The target was the antitoxin VbhA domain-containing protein from Pseudomonas.

Target sequence: MQTDELERERRRKAVAEVLGCQALEGVRPSSTHLAEMQRYADGLVSLDELLMELIESIRQRSPR

Starting binder sequence: SPPTPRERAEIRDNFQLLKAIATLRIAEIRQLRRQGSTPASERYIEILARGILEIVRDFIRLSREEGVHQYIPEAEEIRDEVDALN

Predicted structure:
């Protein structure tokens, strides 16, 4: 059984690894996306919520 | 007509977030399996994987419609990695 703090630490480590890999590739996420990744790491949003926001953004840009 | 610089930047930003989300979700799936596979956890994993496959499909469609092809091979690699988890 995992505590909320253990889950937050796992999220923080995972986000740091993703951002580090992107930085090594010379990629800098937008300030909006960076803030969203930090909110995920802090436990304020779920990964499902981030995914749904991205889907909506893509669908708005791809009108029929 | 070709995409504007703003439109290209937005596709790039969408792809970078997609890649971040996919990386985090794949790590979550692998952690769930390291904890021991159950019928319930495997059903949950299937739902997680399907969500990534759907967004990859939508991203590729948007990229083709906008004329931005440079990220499509990498998006296809993400699709293939998710498919290989099963």
């Amino acid at each position: 059984m995992q505590t909320d703090e253990l889950e937050r630490e796992r999220r923080r480590k995972a986000v740091a690894e993703v951002l580090g890999c992107q930085a090594l590739e010379g990629v800098r996420p937008s300030s909006t996306h960076l803030a969203e990744m930090q909110r995920y790491a802090d436990g304020l949003v779920s990964l499902d919520e981030l995914l749904m926001e991205l889907i909506e953004s893509i669908r708005q840009r791809s009108p029929r | 007509s070709p995409p504007t610089p703003r439109e290209r930047a937005e596709i790039r930003d969408n792809f970078q977030l997609l890649k971040a989300i996919a990386t985090l979700r794949i790590a979550e799936i692998r952690q769930l399996r390291r904890q021991g596979s159950t019928p319930a956890s495997e059903r949950y994993i299937e739902i997680l994987a399907r969500g990534i496959l759907e967004i990859v499909r939508d991203f590729i469609r948007l990229s083709r419609e906008e004329g931005v092809h440079q990220y499509i091979p990498e998006a296809e690699e993400i699709r293939d990695e998710v498919d290989a988890l099963n």

All structures and binding outcomes described here were computed predictions, not laboratory measurements.

Step 1 applied Leu18Ile and Gly51Ile to the starting binder, and predicted binding was weaker. Both positions had only grazed the target. Afterwards, Ile18 on the binder's first helix packed against target Leu54, and Ile51 on its second helix against target Leu51. Added hydrophobic contact is usually favorable, so these contacts did not explain the result. Neither edit was kept.

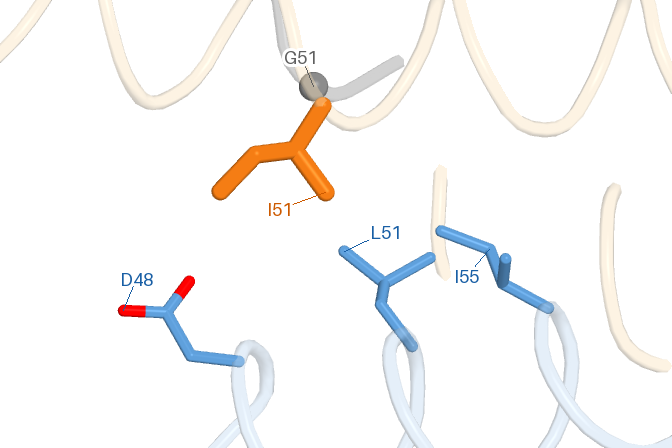
Gly51Ile is shown with target Asp48, Leu51 and Ile55, with the old residue in gray, the new side chain in orange and the target's residues in blue. Throughout, dashed lines are the polar contacts of just the one model drawn; the text goes by what most predictions agree on, which may be fewer bonds.

Step 2 combined Leu17Asp, Thr23Leu and Glu66Trp, and the variant underperformed the starting design in silico. On the first helix, binder Asp17 stayed against target His33 and Leu54 and added a hydrogen bond to the histidine, while position 23 still touched target Val18. On the second, Trp66 replaced a salt bridge to target Arg61 with packing. Losing that bridge or placing a carboxylate beside a leucine may have been costly, and the edits were dropped.

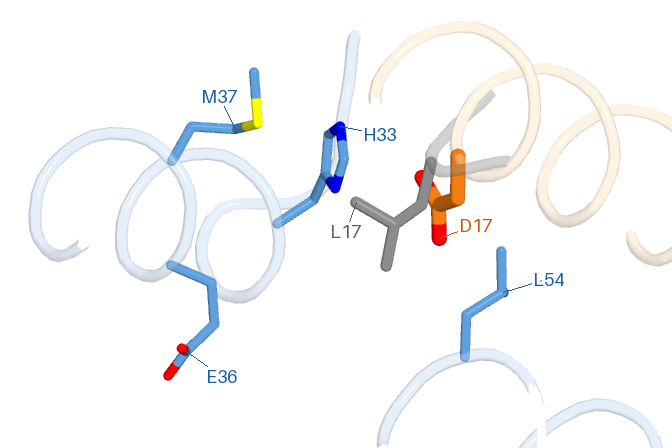
Leu17Asp is shown with target His33, Glu36, Met37 and Leu54.

In step 3, Asp13Leu and Leu62Tyr were together predicted to impair binding. Binder position 13, on the first helix, lost a backbone hydrogen bond to target His33, and its leucine only brushed the target. Binder Tyr62, on the second helix, met target Ile58, Arg61 and Ser62 just as leucine had. A polar contact had apparently been given up for little return, and the starting design was retained.

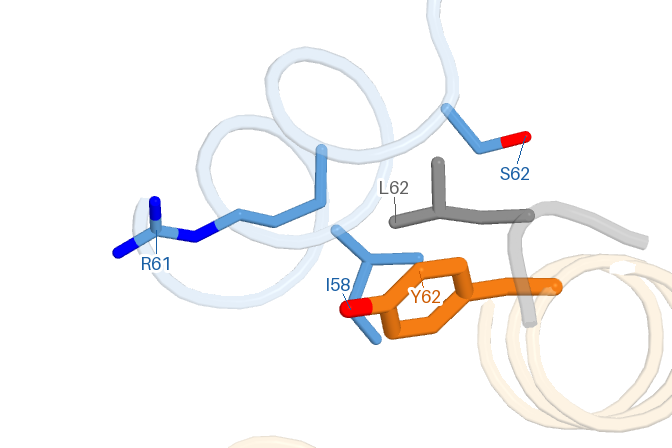
Leu62Tyr appears beside target Ile58, Arg61 and Ser62.

Step 4 introduced Glu10Asp, Asn14His and Leu24Ala into the first helix, and predicted binding was far weaker. Binder Leu24 had nestled among target Ala14, Val15, Val18, Met37, Tyr40 and Leu47, whereas alanine made no lasting contact. The binder also sat differently, with its Asp10 hydrogen-bonded to target Ser30 instead of pairing with target Arg61, and its His14 against target Leu50, Leu51 and Leu54. Emptying the hydrophobic pocket was a plausible cause, although that edit was not isolated. All three were discarded.

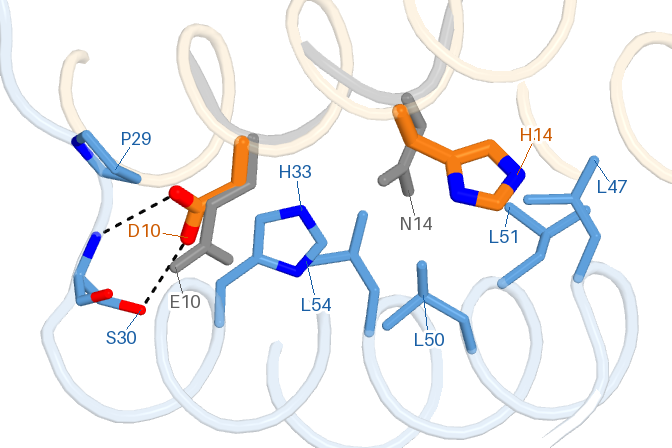
Asn14His and Glu10Asp are shown with target Pro29, Ser30, His33, Leu50, Leu51 and Leu54, with the old binder overlaid on the new pose.

Step 5 made Asn14Ile and Leu17Arg on the same helix, and the variant was predicted to bind far more tightly than the starting design. Binder position 14 shifted its packing from target Leu54 to Ile58. Binder Arg17 preserved the contacts with target His33 and Leu54 and added a salt bridge to target Glu36. Arginine probably suited this site because its aliphatic stem can pack while its charged tip reaches the acid, though the contributions of the two edits were not separated. This became the best design so far.

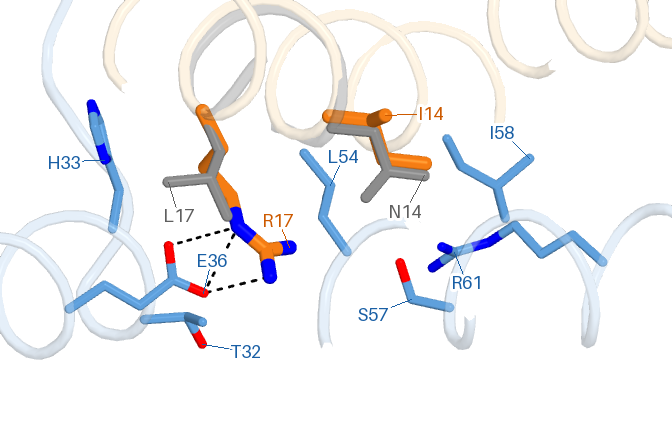
Leu17Arg and Asn14Ile are shown with target residues including His33, Glu36, Leu54 and Ile58.

In step 6, Glu10Asn and Ile52Val left predicted binding about the same. Binder Asn10 still lay against target Arg61 but no longer formed a salt bridge, and Val52 on the second helix lost a marginal contact with target Leu51. Neither interaction seemed to matter much, and the edits were not carried forward.

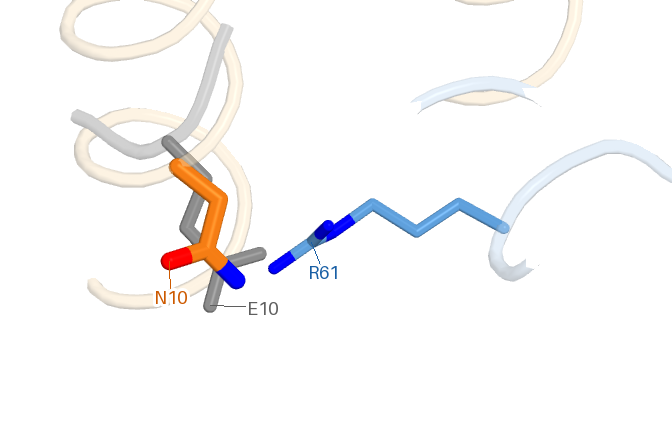
Glu10Asn appears next to target Arg61.

Step 7 combined Glu10Tyr, Arg17Asn and Ile55Val, and it underperformed the best design so far in silico. Binder Tyr10 traded the salt bridge with target Arg61 for a hydrogen bond to the backbone of target Ser57. Binder Asn17 lost the bridge to target Glu36, and the smaller Val55 on the second helix no longer reached target Ile58. Because the bridge at position 10 had seemed dispensable, the other losses were the likelier causes. The edits were set aside.

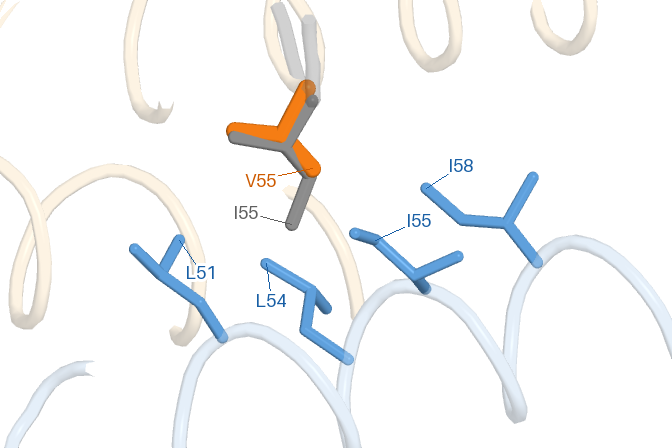
The binder's Ile55Val is shown with target Leu51, Leu54, Ile55 and Ile58.

Step 8 placed Ile55Leu and Asp58Glu on the second helix, and the pair was predicted to improve binding. Binder Leu55 kept contact with target Leu54 and Ile55 but gave up Leu51 and Ile58. Binder Glu58 retained the salt bridge to target Arg59, added one to Arg64, and packed against target Ile58 and Arg59. Glutamate's extra methylene may have given it better reach toward these arginines, although neither edit was tested alone. Both were carried forward.

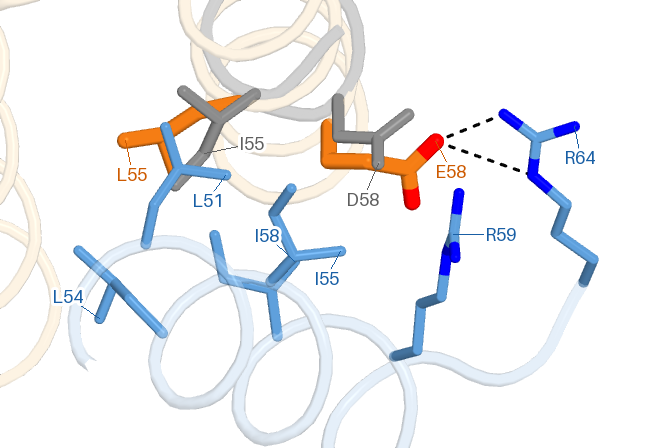
The binder's Ile55Leu and Asp58Glu are shown with target Leu51, Leu54, Ile55, Ile58, Arg59 and Arg64.

With Arg17Thr, Ala20Ile and Ile21Glu on the first helix in step 9, the binder was predicted to bind far more weakly. Its Thr17 lacked the salt bridge to target Glu36. Its Ile20 reached beyond target Met37 to Val18, Gln22 and Pro29, while the backbone hydrogen bond between binder Gln16 and target Gln22 disappeared. Binder Glu21 kept contact with target Leu50 but lost Leu51. The missing bridge, crowding at position 20 and an acid among leucines could each have contributed. None of the edits was kept.

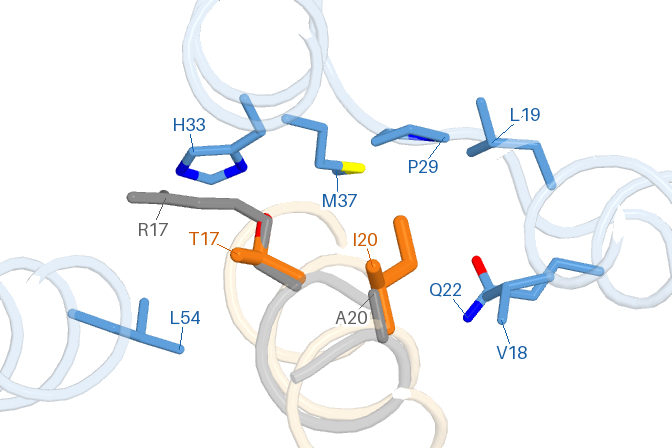
Ala20Ile and Arg17Thr appear among target residues including Val18, Gln22, Pro29, His33, Met37 and Leu54.

Step 10 paired Arg17Glu with Leu55Ile, and predicted binding was much weaker. Binder Glu17 still touched target His33 and Leu54, but it put a negative charge where arginine had paired with target Glu36. Binder Ile55 regained target Leu51, and elsewhere binder Arg25 lost its salt bridge to target Asp48. Since isoleucine at position 55 had been accommodated in step 5, the charge reversal was the more probable cause. The step 8 design stayed in place.

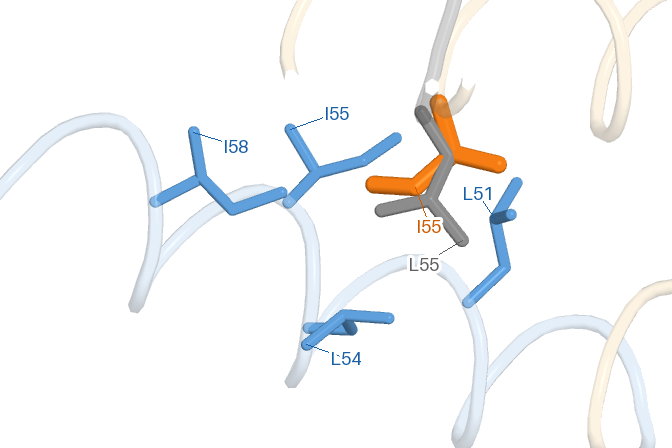
The binder's Leu55Ile is shown against target Leu51, Leu54, Ile55 and Ile58.

Step 11 brought Ile21Lys, Arg25Ser and Gln31Arg to the first helix, and the variant outperformed the best design so far in silico. Binder Lys21 maintained packing with target Leu50 and Leu51, extended it to Leu54, and formed a salt bridge with target Glu36. Like Arg17, it appeared to match a hydrophobic surface bordered by an acid. Binder Ser25 gave up the bridge to target Asp48, which gained a hydrogen bond from binder Tyr44. Position 31, previously out of contact, now lay against target Arg10 despite their like charges, and binder Glu28 formed a salt bridge with that arginine. All three edits were adopted.

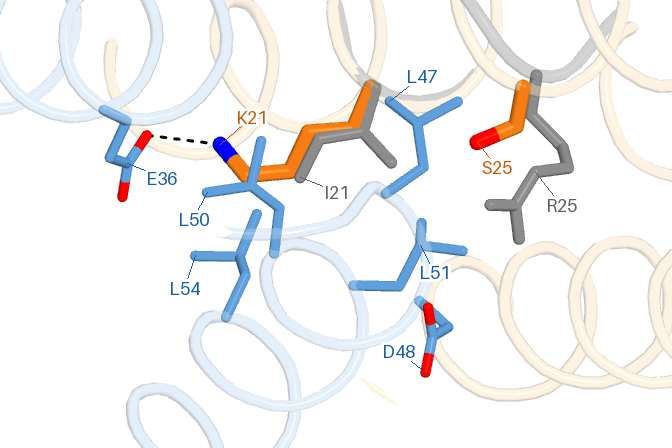
Ile21Lys and Arg25Ser are shown with target Glu36, Leu47, Asp48, Leu50, Leu51 and Leu54.

In step 12, Ile14Trp and Ala20Tyr were predicted to impair binding. Binder Trp14 spread from target Ile58 onto Leu54, Ser57 and Arg61, and binder Tyr20 exchanged target Met37 for Val18, Leu19, Gln22 and Pro29. As in step 9, a larger residue at position 20 coincided with loss of the hydrogen bond between binder Gln16 and target Gln22. This suggested limited room there, though the tryptophan may also have played a part. Both edits were dropped.

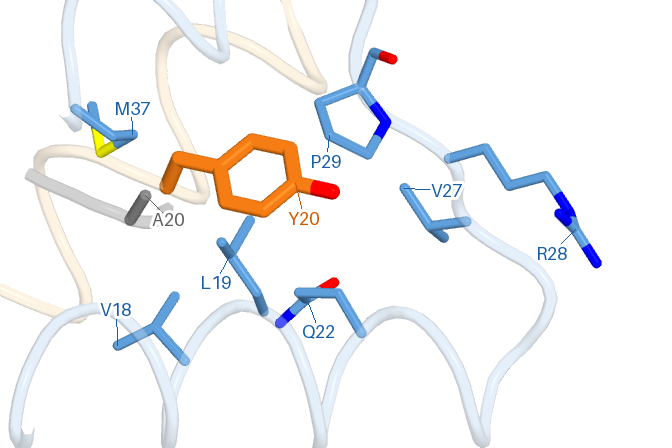
Ala20Tyr appears with target residues including Val18, Leu19, Gln22, Pro29 and Met37.

Step 13 made Leu55Tyr and Glu65Tyr on the second helix, giving weaker predicted binding. Binder Tyr55 added target Ile58 to its contacts with target Leu54 and Ile55, while binder Tyr65 traded a hydrogen bond to target Ser62 for packing against Pro63. The lost hydrogen bond, or a poor fit of the bulky phenol among aliphatic side chains, may have been responsible. The best design so far was unchanged.

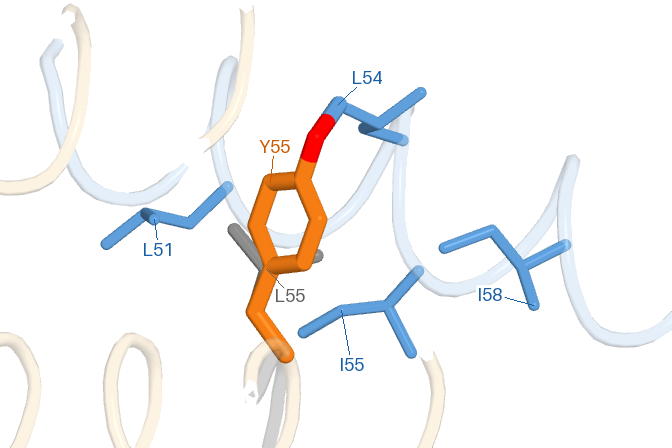
The binder's Leu55Tyr is shown beside target Leu51, Leu54, Ile55 and Ile58.

The step 14 variant, carrying Arg17Phe and Thr23Ile, was predicted to bind more weakly. Binder Phe17 rested on target His33 and Leu54 but lost all contact with Glu36, and binder Ile23 touched target Val18 as threonine had. The hydrogen bond from binder Asp13 to target Ser30 and the salt bridge from binder Glu66 to target Arg61 also disappeared. Packing alone thus seemed a poor substitute for arginine at position 17, and the edits were not kept.

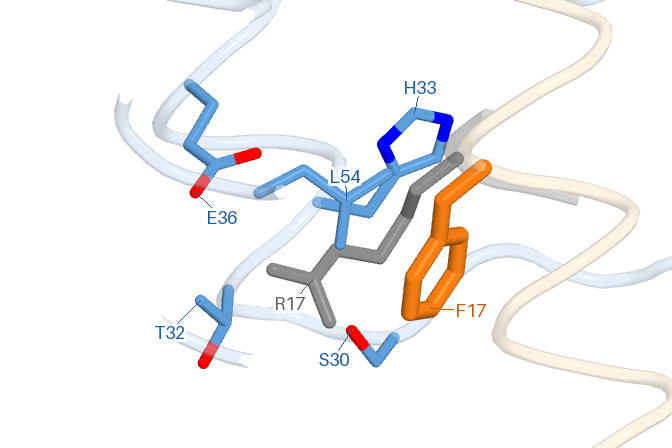
Arg17Phe is shown with target Ser30, Thr32, His33, Glu36 and Leu54.

Step 15 combined Pro3Val, Gln16His and Glu66Tyr, with no appreciable change in predicted binding. Val3, in the binder's N-terminal loop, came only into glancing contact with target Arg64. Binder His16 preserved the packing with target Val27 and the backbone hydrogen bond to Gln22, as might be expected of a main-chain interaction. Binder Tyr66 exchanged the salt bridge to target Arg61 for packing and a backbone hydrogen bond with target Arg64. Gains and losses may have balanced, and the edits were left out.

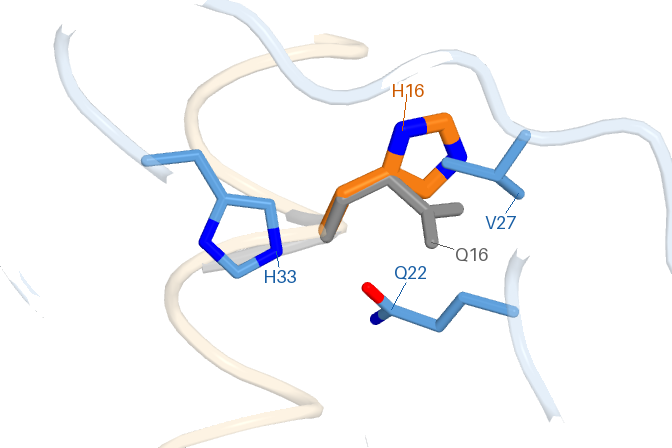
Gln16His appears with target Gln22, Val27 and His33.

In step 16, Glu10Asn and Arg31Gln gave a variant that roughly matched the best design so far in silico. Binder Asn10 again lost the salt bridge to target Arg61, and binder Gln31 withdrew from target Arg10. Reverting position 31 at no evident cost implied that the gain in step 11 had come mainly from Ile21Lys, Arg25Ser or both. Neither edit of this step was adopted.

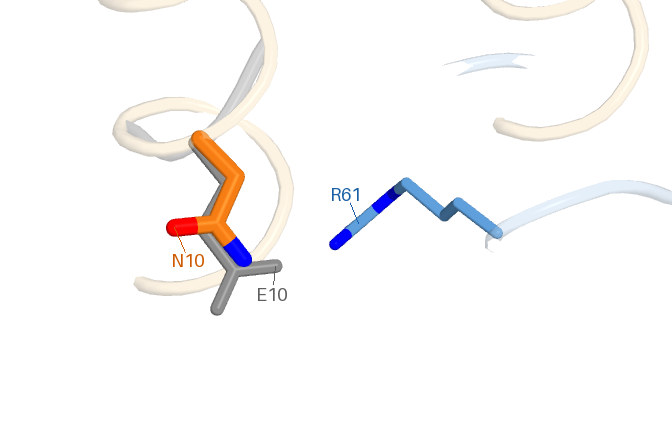
Glu10Asn is shown alongside target Arg61.

Step 17 introduced Glu28Gly and Arg61Tyr, and predicted binding was essentially unchanged. Gly28, on the binder's first helix, lost both the salt bridge to target Arg10 and the packing against target Leu47. Tyr61, on the second, gave up hydrogen bonding to target Ser62 but replaced a like-charge approach to target Arg64 with packing. These contacts may have been minor, or relief of repulsion may have offset their loss. The edits were not retained.

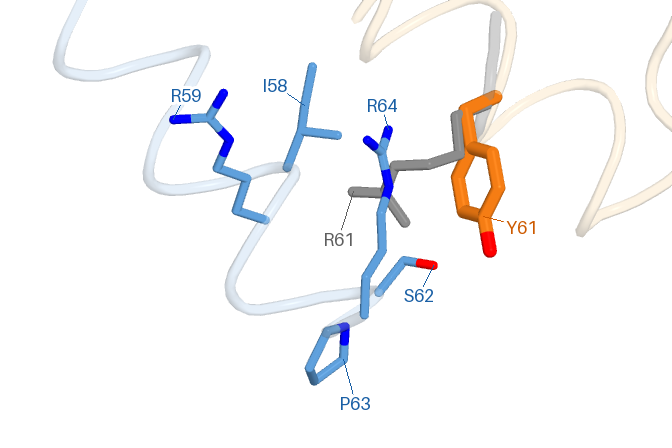
The binder's Arg61Tyr is shown with target Ile58, Arg59, Ser62, Pro63 and Arg64.

The best design overall was that of step 11, which was predicted to bind far more tightly than the starting design and had a confidently modelled interface. It carried Asn14Ile, Leu17Arg, Ile21Lys, Arg25Ser, Gln31Arg, Ile55Leu and Asp58Glu.

Final binder sequence: SPPTPRERAEIRDIFQRLKAKATLSIAEIRRLRRQGSTPASERYIEILARGILELVREFIRLSREEGVHQYIPEAEEIRDEVDALN

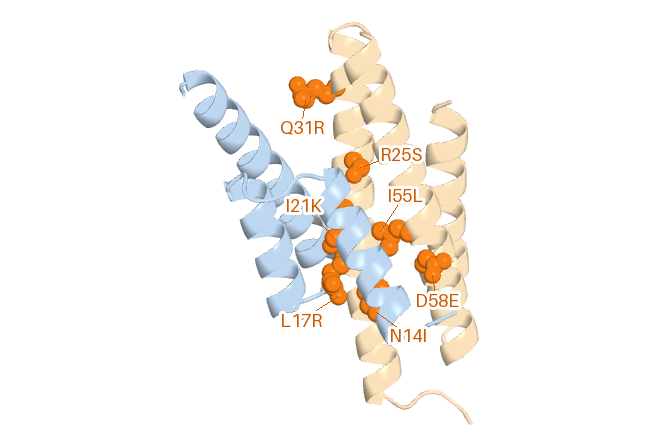
The whole final complex is shown with the target in pale blue, the binder in pale orange and the side chains that differ from the start as orange spheres.

Taken together, the predictions favored a binder that covered the target's hydrophobic face with aliphatic side chains and met the bordering charges with long, oppositely charged ones. Because edits came in groups, the preferences at single positions remained inferences. On the first helix, the favored residues were Leu24 in the pocket around target Val18, Met37 and Tyr40, Ile14 against target Ile58, and a small Ala20 against target Met37. Binder Arg17 and Lys21 both packed against target Leu54 while pairing with target Glu36. On the second helix, the predictions favored Leu55 against target Leu54 and Ile55, together with Glu58 reaching target Arg59 and Arg64. Binder positions 10, 16, 28, 31 and 61 each tolerated a substitution.

The predictions disfavored variants that shortened binder Leu24, enlarged Ala20, put an acid at position 17 or 21, or replaced Arg17 with a neutral residue. Variants with bulky aromatics at binder positions 14, 55 or 62 also underperformed in silico, even where they touched more of the target. Matching side-chain size and charge to each site appeared to matter more for predicted binding than adding contact.